Client: The target is the ribonuclease VapC from the DPANN group: MILLDTDIFIDHLRNVKSALDFFESLQQRDDVFFSAITEAELIAGSENNDPEKKEVLLHFLFCWNKIEVTNPIAVLAGDLKRKYNFLLPDAIIAATALHNNMEILTRNLKDFKKIKGLIVKAPY

The starting nanobody is: QVKLEESGGGLVQAGGSLRLSCAASGSTSGIGLMGWFRQAPGKEREFVADILLDSDSTYYADSVKGRFTIYRDNYKNTVYLQMNSLKPEDTAVYYCNARGRGRSRDYWGQGTQVTVSS

The predicted pose of the binder on its target:
Amino acid sequence: MILLDTDIFIDHLRNVKSALDFFESLQQRDDVFFSAITEAELIAGSENNDPEKKEVLLHFLFCWNKIEVTNPIAVLAGDLKRKYNFLLPDAIIAATALHNNMEILTRNLKDFKKIKGLIVKAPY
Amino acid sequence: QVKLEESGGGLVQAGGSLRLSCAASGSTSGIGLMGWFRQAPGKEREFVADILLDSDSTYYADSVKGRFTIYRDNYKNTVYLQMNSLKPEDTAVYYCNARGRGRSRDYWGQGTQVTVSS
């Protein structure tokens, strides 16, 4: 099971070729996840003042499994933020991966590798 | 299992209106997207419109924007397609589609015929 960090989705939205190819390679998998906090981060982009762009984004995200920020994940994210001095969205993503025994795919390997017990890989 | 029952198809003059309905029944708790596809004779099935059940976010094919409206009532598992300003090229069998988030299996209705005469 893999958990995609927000930056991979941003690369896709910007039409970065390696990200387009990466998402195409996932079409056959049913174990690809993202956090609800990633959805919040993506929707917060100013381009989503255009309702059509927001609709396209929400429909794209529907293709992937979403994990809610549950009470245990929120508590663990707070502990990780305090211990490793993360921004809260990154702490939530790391907590989601630890709580669910997932690998994180991210371009931000340096920051996530600080967390003991977390498996972190680059997507491309 | 999920069953989809379409209704509301029929014969209508160009410029007229029809409302299609799709009711989902069975094990529907995993369904998060419902919508419509259509297939005209000799053509491939094409997307018409869909709606995300959690957010009511809609999406339309360019050929129907401004003429068709997809919506659902306050009761889950029923969606409607209001079709206005109908054209002969809208003539097709209309199929309801439902699916869950991710790579879940699609469910399809039996189809309802819409015929638009000039």
């Amino acid at each position: 099971m893999i958990l995609l960090d927000t930056d991979i989705f941003i690369d896709h939205l910007r039409n970065v070729k390696s990200a387009l190819d990466f998402f195409e390679s996932l079409q056959q998998r049913d174990d690809v996840f993202f956090s609800a906090i990633t959805e919040a981060e993506l929707i917060a982009g100013s381009e989503n003042n255009d309702p059509e762009k927001k609709e396209v984004l929400l429909h794209f995200l529907f293709c992937w499994n979403k994990i809610e920020v549950t009470n245990p994940i929120a508590v663990l994210a707070g502990d990780l933020k305090r211990k490793y001095n993360f921004l809260l969205p990154d702490a939530i993503i790391a907590a989601t991966a630890l709580h669910n025994n997932m690998e994180i795919l991210t371009r931000n390997l340096k920051d996530f590798k600080k967390i003991k017990g977390l498996i972190v890989k680059a997507p491309y | 299992q999920v069953k989809l029952e379409e209704s509301g198809g029929g014969l209508v003059q160009a410029g007229g209106s029809l409302r299609l309905s799709c009711a989902a029944s069975g094990s529907t708790s995993g369904i998060g997207l419902m919508g419509w596809f259509r297939q005209a004779p000799g053509k491939e099935r094409e997307f018409v419109a869909d709606i995300l059940l959690d957010s009511d976010s809609t999406y339309y094919a360019d050929s129907v924007k401004g003429r068709f409206t997809i919506y659902r009532d306050n009761y889950k598992n029923t969606v409607y397609l209001q079709m206005n300003s109908l054209k002969p090229e809208d003539t097709a069998v209309y199929y309801c589609n439902a699916r869950g988030r991710g790579r879940s299996r699609d469910y399809w209705g039996q189809g309802t015929q819409v015929t638009v005469s000039s």

Where do they meet?

Consultant: Mainly along the target helix carrying E52, V56, L58, H59 and F62. The binder's CDR2 lays L52 and Y59 against it, and its D50 hydrogen-bonds to target H59. Binder L33 in CDR1 touches target F62, and framework K65 forms a salt bridge with target E52. CDR3 reaches the helix's end and the target's nearby Q27 and W64. Numbering is sequential along each chain, with no antibody scheme. All structures and effects on binding here are computed, not measured.

Client: What comes of the swaps G32L and R103M in the binder?

Consultant: The modelled interface deteriorates sharply. G32 in CDR1 only grazes target F62, while R103 in CDR3 hydrogen-bonds to target Q27 and rests against W64. Methionine cannot replace that bond, and leucine may crowd CDR1, but the design has no reliable pose to check. The starting sequence remains the parent, the best design so far, on which new swaps are made.

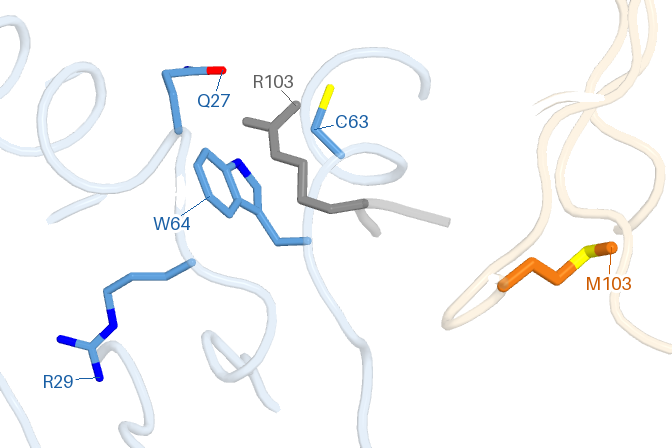
R103M, laid onto the parent's pose near target Q27 and W64, with the old side chain gray, the new one orange and target residues blue. Only one of the repeated predictions is pictured each time, with dashes for its possible hydrogen bonds; a bond that most other predictions lack is treated as absent in the text.

Client: And T58A with R101W?

Consultant: A large deterioration. T58 in CDR2 hardly meets the target, but R101 in CDR3 hydrogen-bonds to the backbone of target L61 and lies along F62, W64, N65 and K66. A rigid indole may fit poorly where a flexible donor sits, though the two swaps cannot be separated.

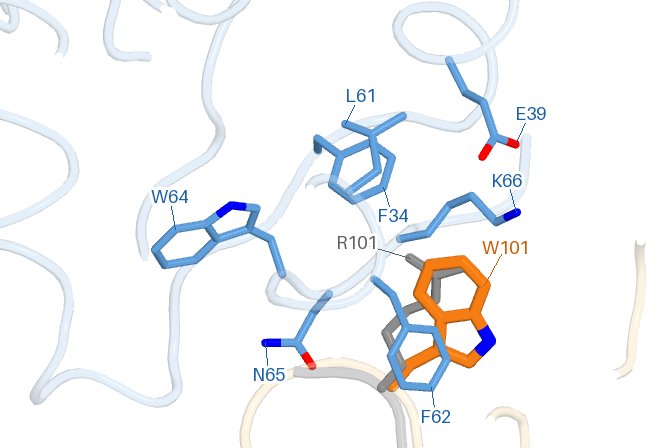
R101W beside target L61, F62, W64, N65 and K66.

Client: How about D50Q, S55N and R99F?

Consultant: The modelled interface deteriorates badly, leaving no trustworthy pose. Binder S55 and R99 merely brush target L58 and F62, respectively. D50 holds the hydrogen bond to target H59, which a longer, neutral glutamine might disturb.

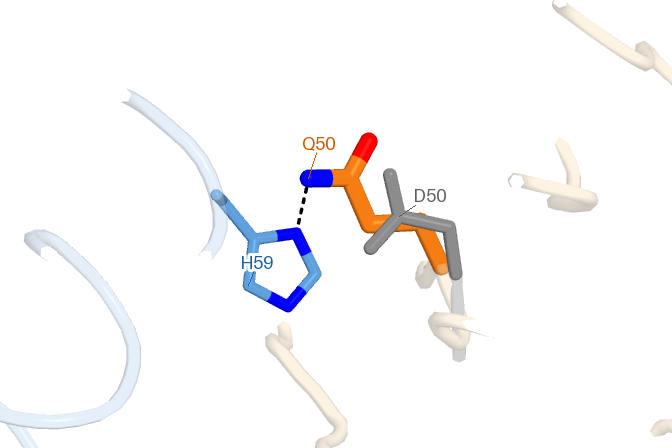
D50Q next to target H59.

Client: What do S55D and R103P do?

Consultant: They make the modelled interface much worse. Proline cannot supply R103's hydrogen bond to target Q27, and it constrains the CDR3 backbone. Aspartate puts a charge near the target's nonpolar L58. Either could be responsible.

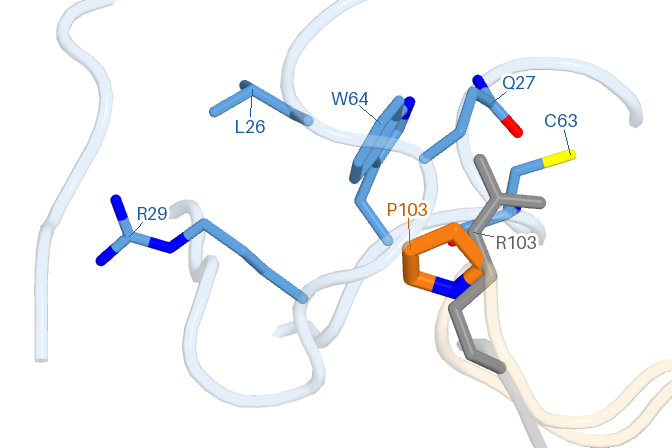
R103P near target Q27, R29 and W64.

Client: And G32S with L52F?

Consultant: Again the modelled interface deteriorates steeply. Binder L52 nestles among target L58, H59 and F62. Phenylalanine adds bulk there, while serine removes glycine's backbone freedom in CDR1. Without a dependable pose, the cause stays open.

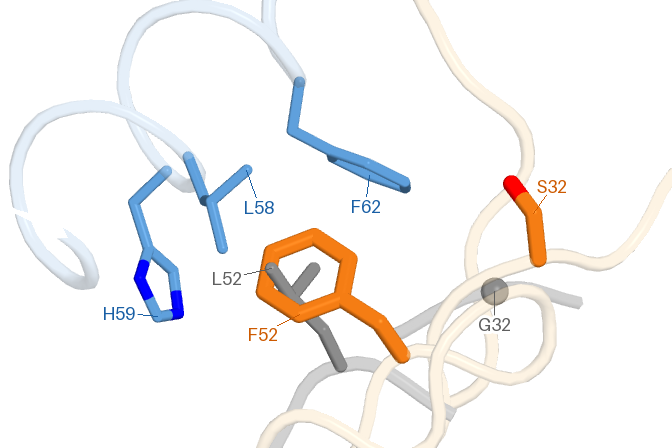
L52F and G32S with target L58, H59 and F62.

Client: What if L52F comes with R103S?

Consultant: The modelled interface holds about level, and the parent stays. Binder F52 meets the same target residues as leucine. S103 makes no lasting contact, and binder Y59 loses touch with target V56. So the ring can be accommodated, which casts suspicion on G32S in the previous design, and the bond to target Q27 appears dispensable here.

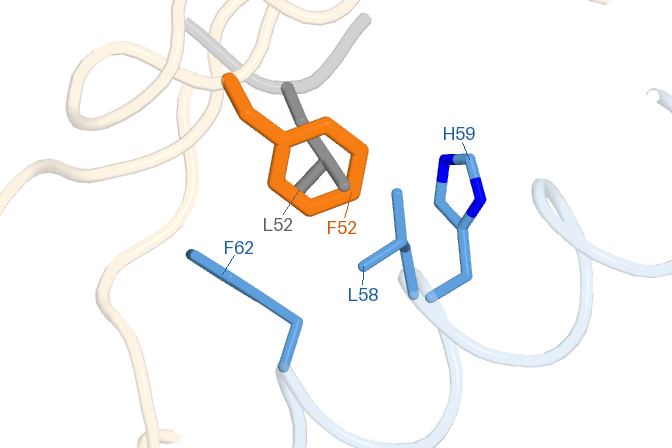
L52F against target L58, H59 and F62.

Client: What about D50F and R99S?

Consultant: The deterioration is severe. Phenylalanine cannot reproduce D50's hydrogen bond to target H59 and needs much more room. R99 in CDR3 only skims target F62, though it could also help shape its own loop.

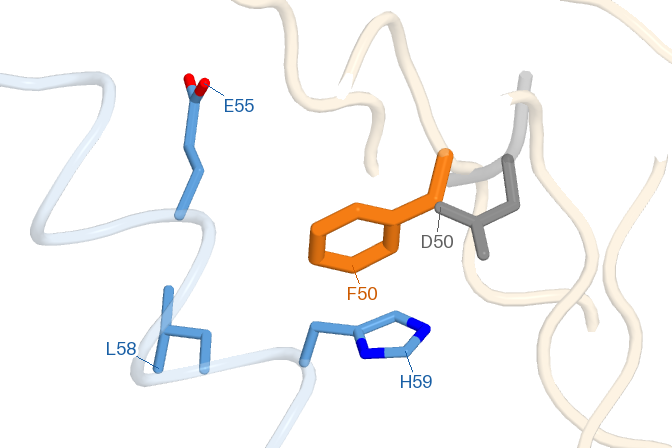
D50F near target E55, L58 and H59.

Client: And Y59S with G102S?

Consultant: The modelled interface deteriorates greatly. Binder Y59 covers target V56 and H59, a surface serine is probably too small to span. Binder G102 makes a backbone-to-backbone hydrogen bond with target F62, and that close approach may need glycine.

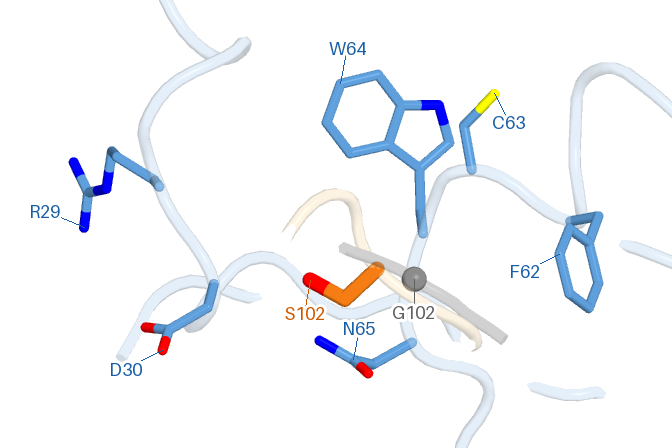
G102S among target F62, C63, W64 and N65.

Client: How does L33I with D50Y fare?

Consultant: Far worse in the model, with no settled pose. Isoleucine changes the branching of the CDR1 side chain against target F62, and tyrosine puts a large ring where aspartate bonds to target H59. All three designs replacing D50 deteriorate, suggesting that its short carboxylate suits the histidine, although each carries other swaps.

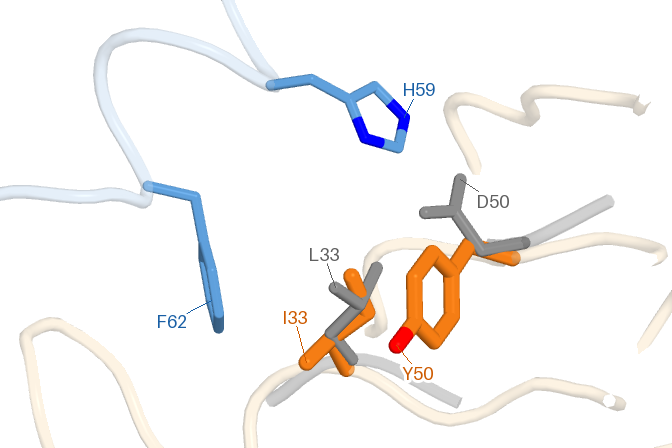
L33I and D50Y beside target H59 and F62.

Client: What happens with L33A and R103K?

Consultant: The modelled interface improves, and this design becomes the parent. Binder A33 still touches target F62 despite its smaller size. K103 gives up the hydrogen bond to target Q27 but stays against Q27 and W64 and also reaches D30. Lysine near that acidic residue may be favorable, and alanine may ease the fit around F62. Neither swap is tested alone.

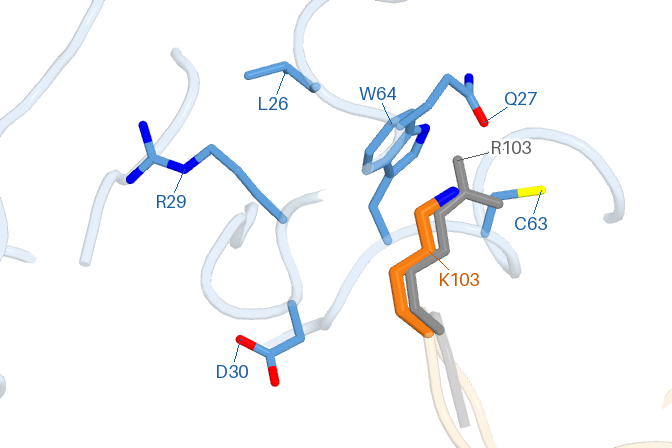
R103K with target Q27, D30 and W64.

Client: From there, what about S57T and K103R?

Consultant: The modelled interface deteriorates, so the parent keeps S57 and K103. In CDR2, S57 touches target L58, and threonine adds E55 and H59. Arginine keeps target Q27 and D30 but trades W64 for R29, whose positive charge may be unwelcome. Touching more residues does not guarantee a better prediction.

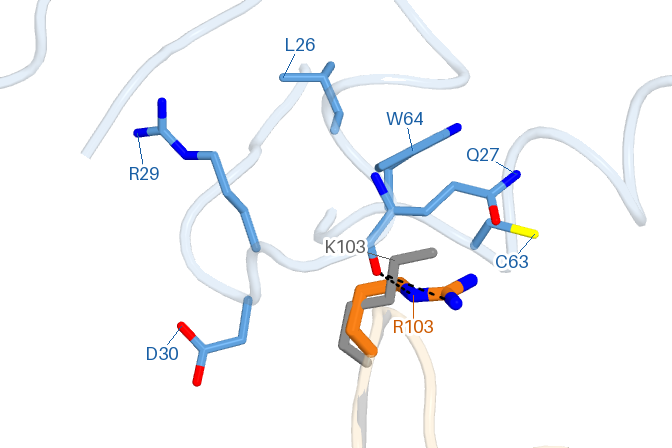
K103R near target Q27, R29, D30 and W64.

Client: And A33L, G100S and R101S?

Consultant: Together they cause a large deterioration. A33L restores the starting leucine by target F62, which binder G100 only grazes. Serine is probably too short to reach the backbone of target L61 as R101 does, but there is no credible pose to confirm that.

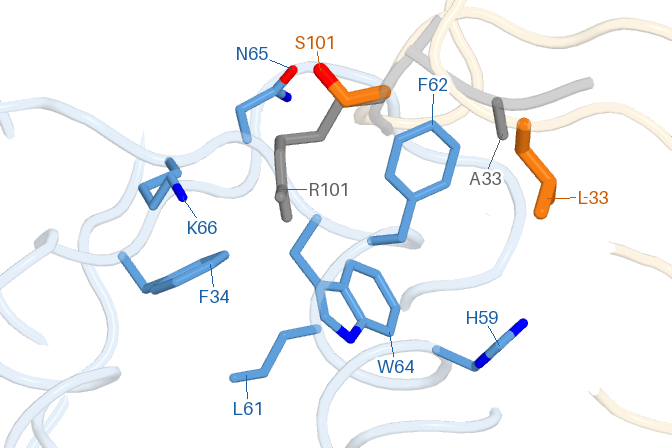
R101S and A33L with target L61, F62 and W64.

Client: What of L52P, S55R and S57G?

Consultant: The modelled interface deteriorates drastically. All three positions lie in CDR2 and face target L58. Proline likely sacrifices leucine's fit against target L58, H59 and F62, arginine brings charge to a nonpolar patch, and glycine may loosen the loop.

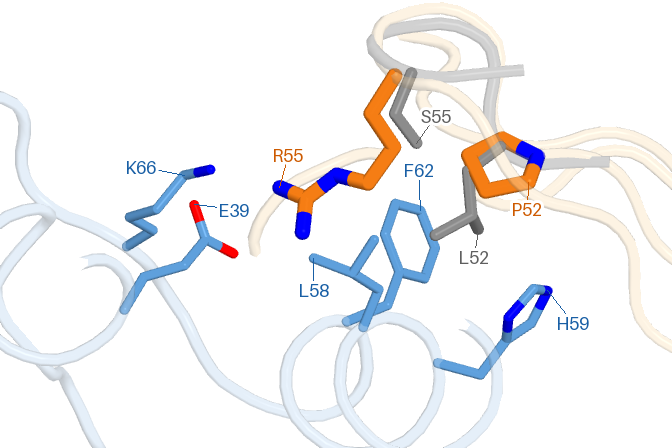
L52P and S55R, laid onto the parent's pose near target L58, H59 and F62.

Client: How about S55I, Y59L and S104I?

Consultant: This improves the modelled interface, and all three swaps pass into the new parent. Binder I55 now sits against target L58, which serine only brushed. Binder L59 keeps tyrosine's contacts with target V56 and H59, so a ring seems unnecessary. In CDR3, I104 reaches target Q28 and R29, where serine had no steady partner.

Elsewhere, binder D50 settles against target H59, and binder S57 gains hydrogen bonds to target E55 and H59, the latter involving backbone. K103 loses its contacts with target Q27, D30 and W64. The added nonpolar contact and hydrogen bonds plausibly outweigh that loss, but the credit belongs to the set.

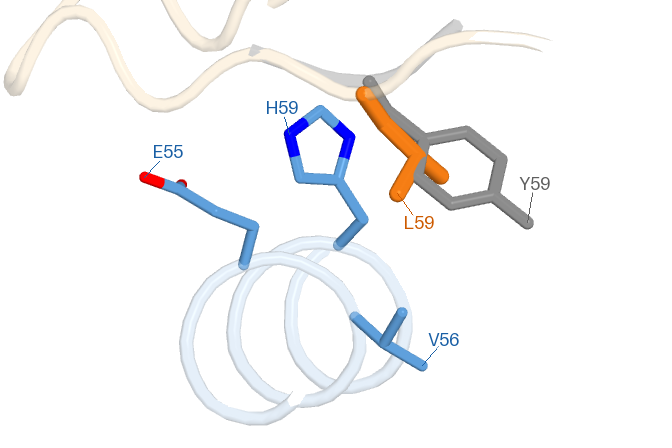
Y59L beside target E55, V56 and H59.

Client: What do R99D and G100M give?

Consultant: A steep deterioration of the modelled interface. In this parent, R99 leans on target F62 and G100 barely reaches it. Aspartate shortens the side chain and reverses its charge, while methionine adds bulk. Either might reshape CDR3.

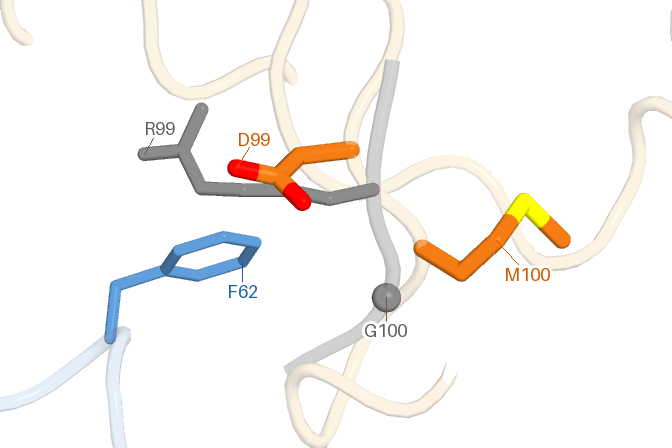
R99D and G100M near target F62.

Client: And G100I with R101Q?

Consultant: The modelled interface improves, and both swaps are kept. I100 touches target F62 as lightly as glycine does, so its contacts explain little, though the position evidently can take bulk. Q101 retains the parent's hydrogen bonds to the backbones of target L61 and W64 and its contact with F62. It sheds arginine's wider contact with W64, N65 and K66, and no longer holds a positive charge beside target K66, which may relieve repulsion. Binder G102 and K103 also gain hydrogen bonds to target N65, and K103 regains D30.

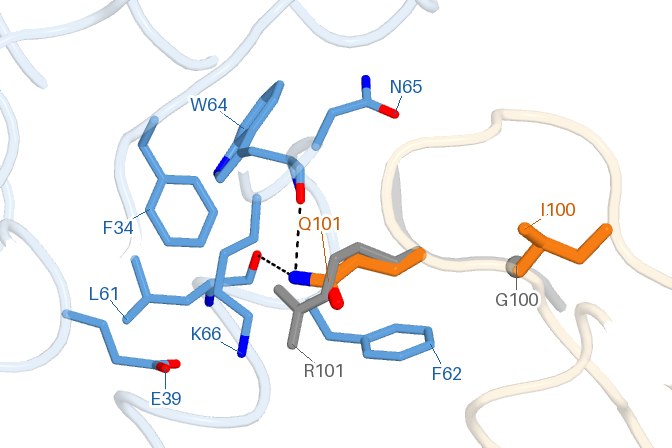
R101Q and G100I with target L61, F62, W64, N65 and K66.

Client: Which design is best overall?

Consultant: That one, carrying L33A, S55I, Y59L, G100I, R101Q, R103K and S104I. Its modelled interface is far better than the starting one, and its pose is predicted with confidence.

Its sequence is: QVKLEESGGGLVQAGGSLRLSCAASGSTSGIGAMGWFRQAPGKEREFVADILLDIDSTLYADSVKGRFTIYRDNYKNTVYLQMNSLKPEDTAVYYCNARIQGKIRDYWGQGTQVTVSS

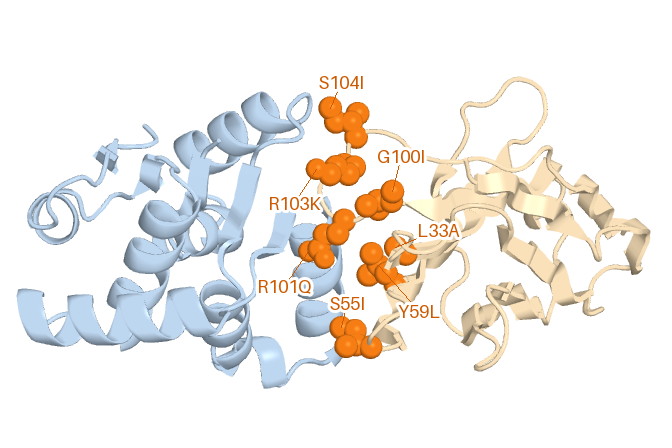
The whole final complex, with the target pale blue, the binder pale orange and side chains that differ from the start as orange spheres.

Client: So what does this target want from a binder?

Consultant: The predictions favor nonpolar cover over target V56, L58, H59 and F62, supplied by binder L52, I55 and L59, with a small A33 beside F62. Around that patch they favor short polar groups, binder D50 for target H59 and binder S57 for target E55 and H59. Framework K65 keeps its salt bridge to target E52, though it is never varied.

In CDR3, they favor a neutral hydrogen-bonding side chain at 101 that reaches the target backbone, glycine at 102 for the backbone bond to target F62, lysine at 103 toward target D30 and N65, and isoleucine at 104 along target Q28 to D30.

They argue against rings at binder 50 or 101, proline at 52 or 103, charge at 55, serine at 59 or 101, and replacing G32, D50, R99 or G102. Since every design combines swaps, each of these preferences is an inference.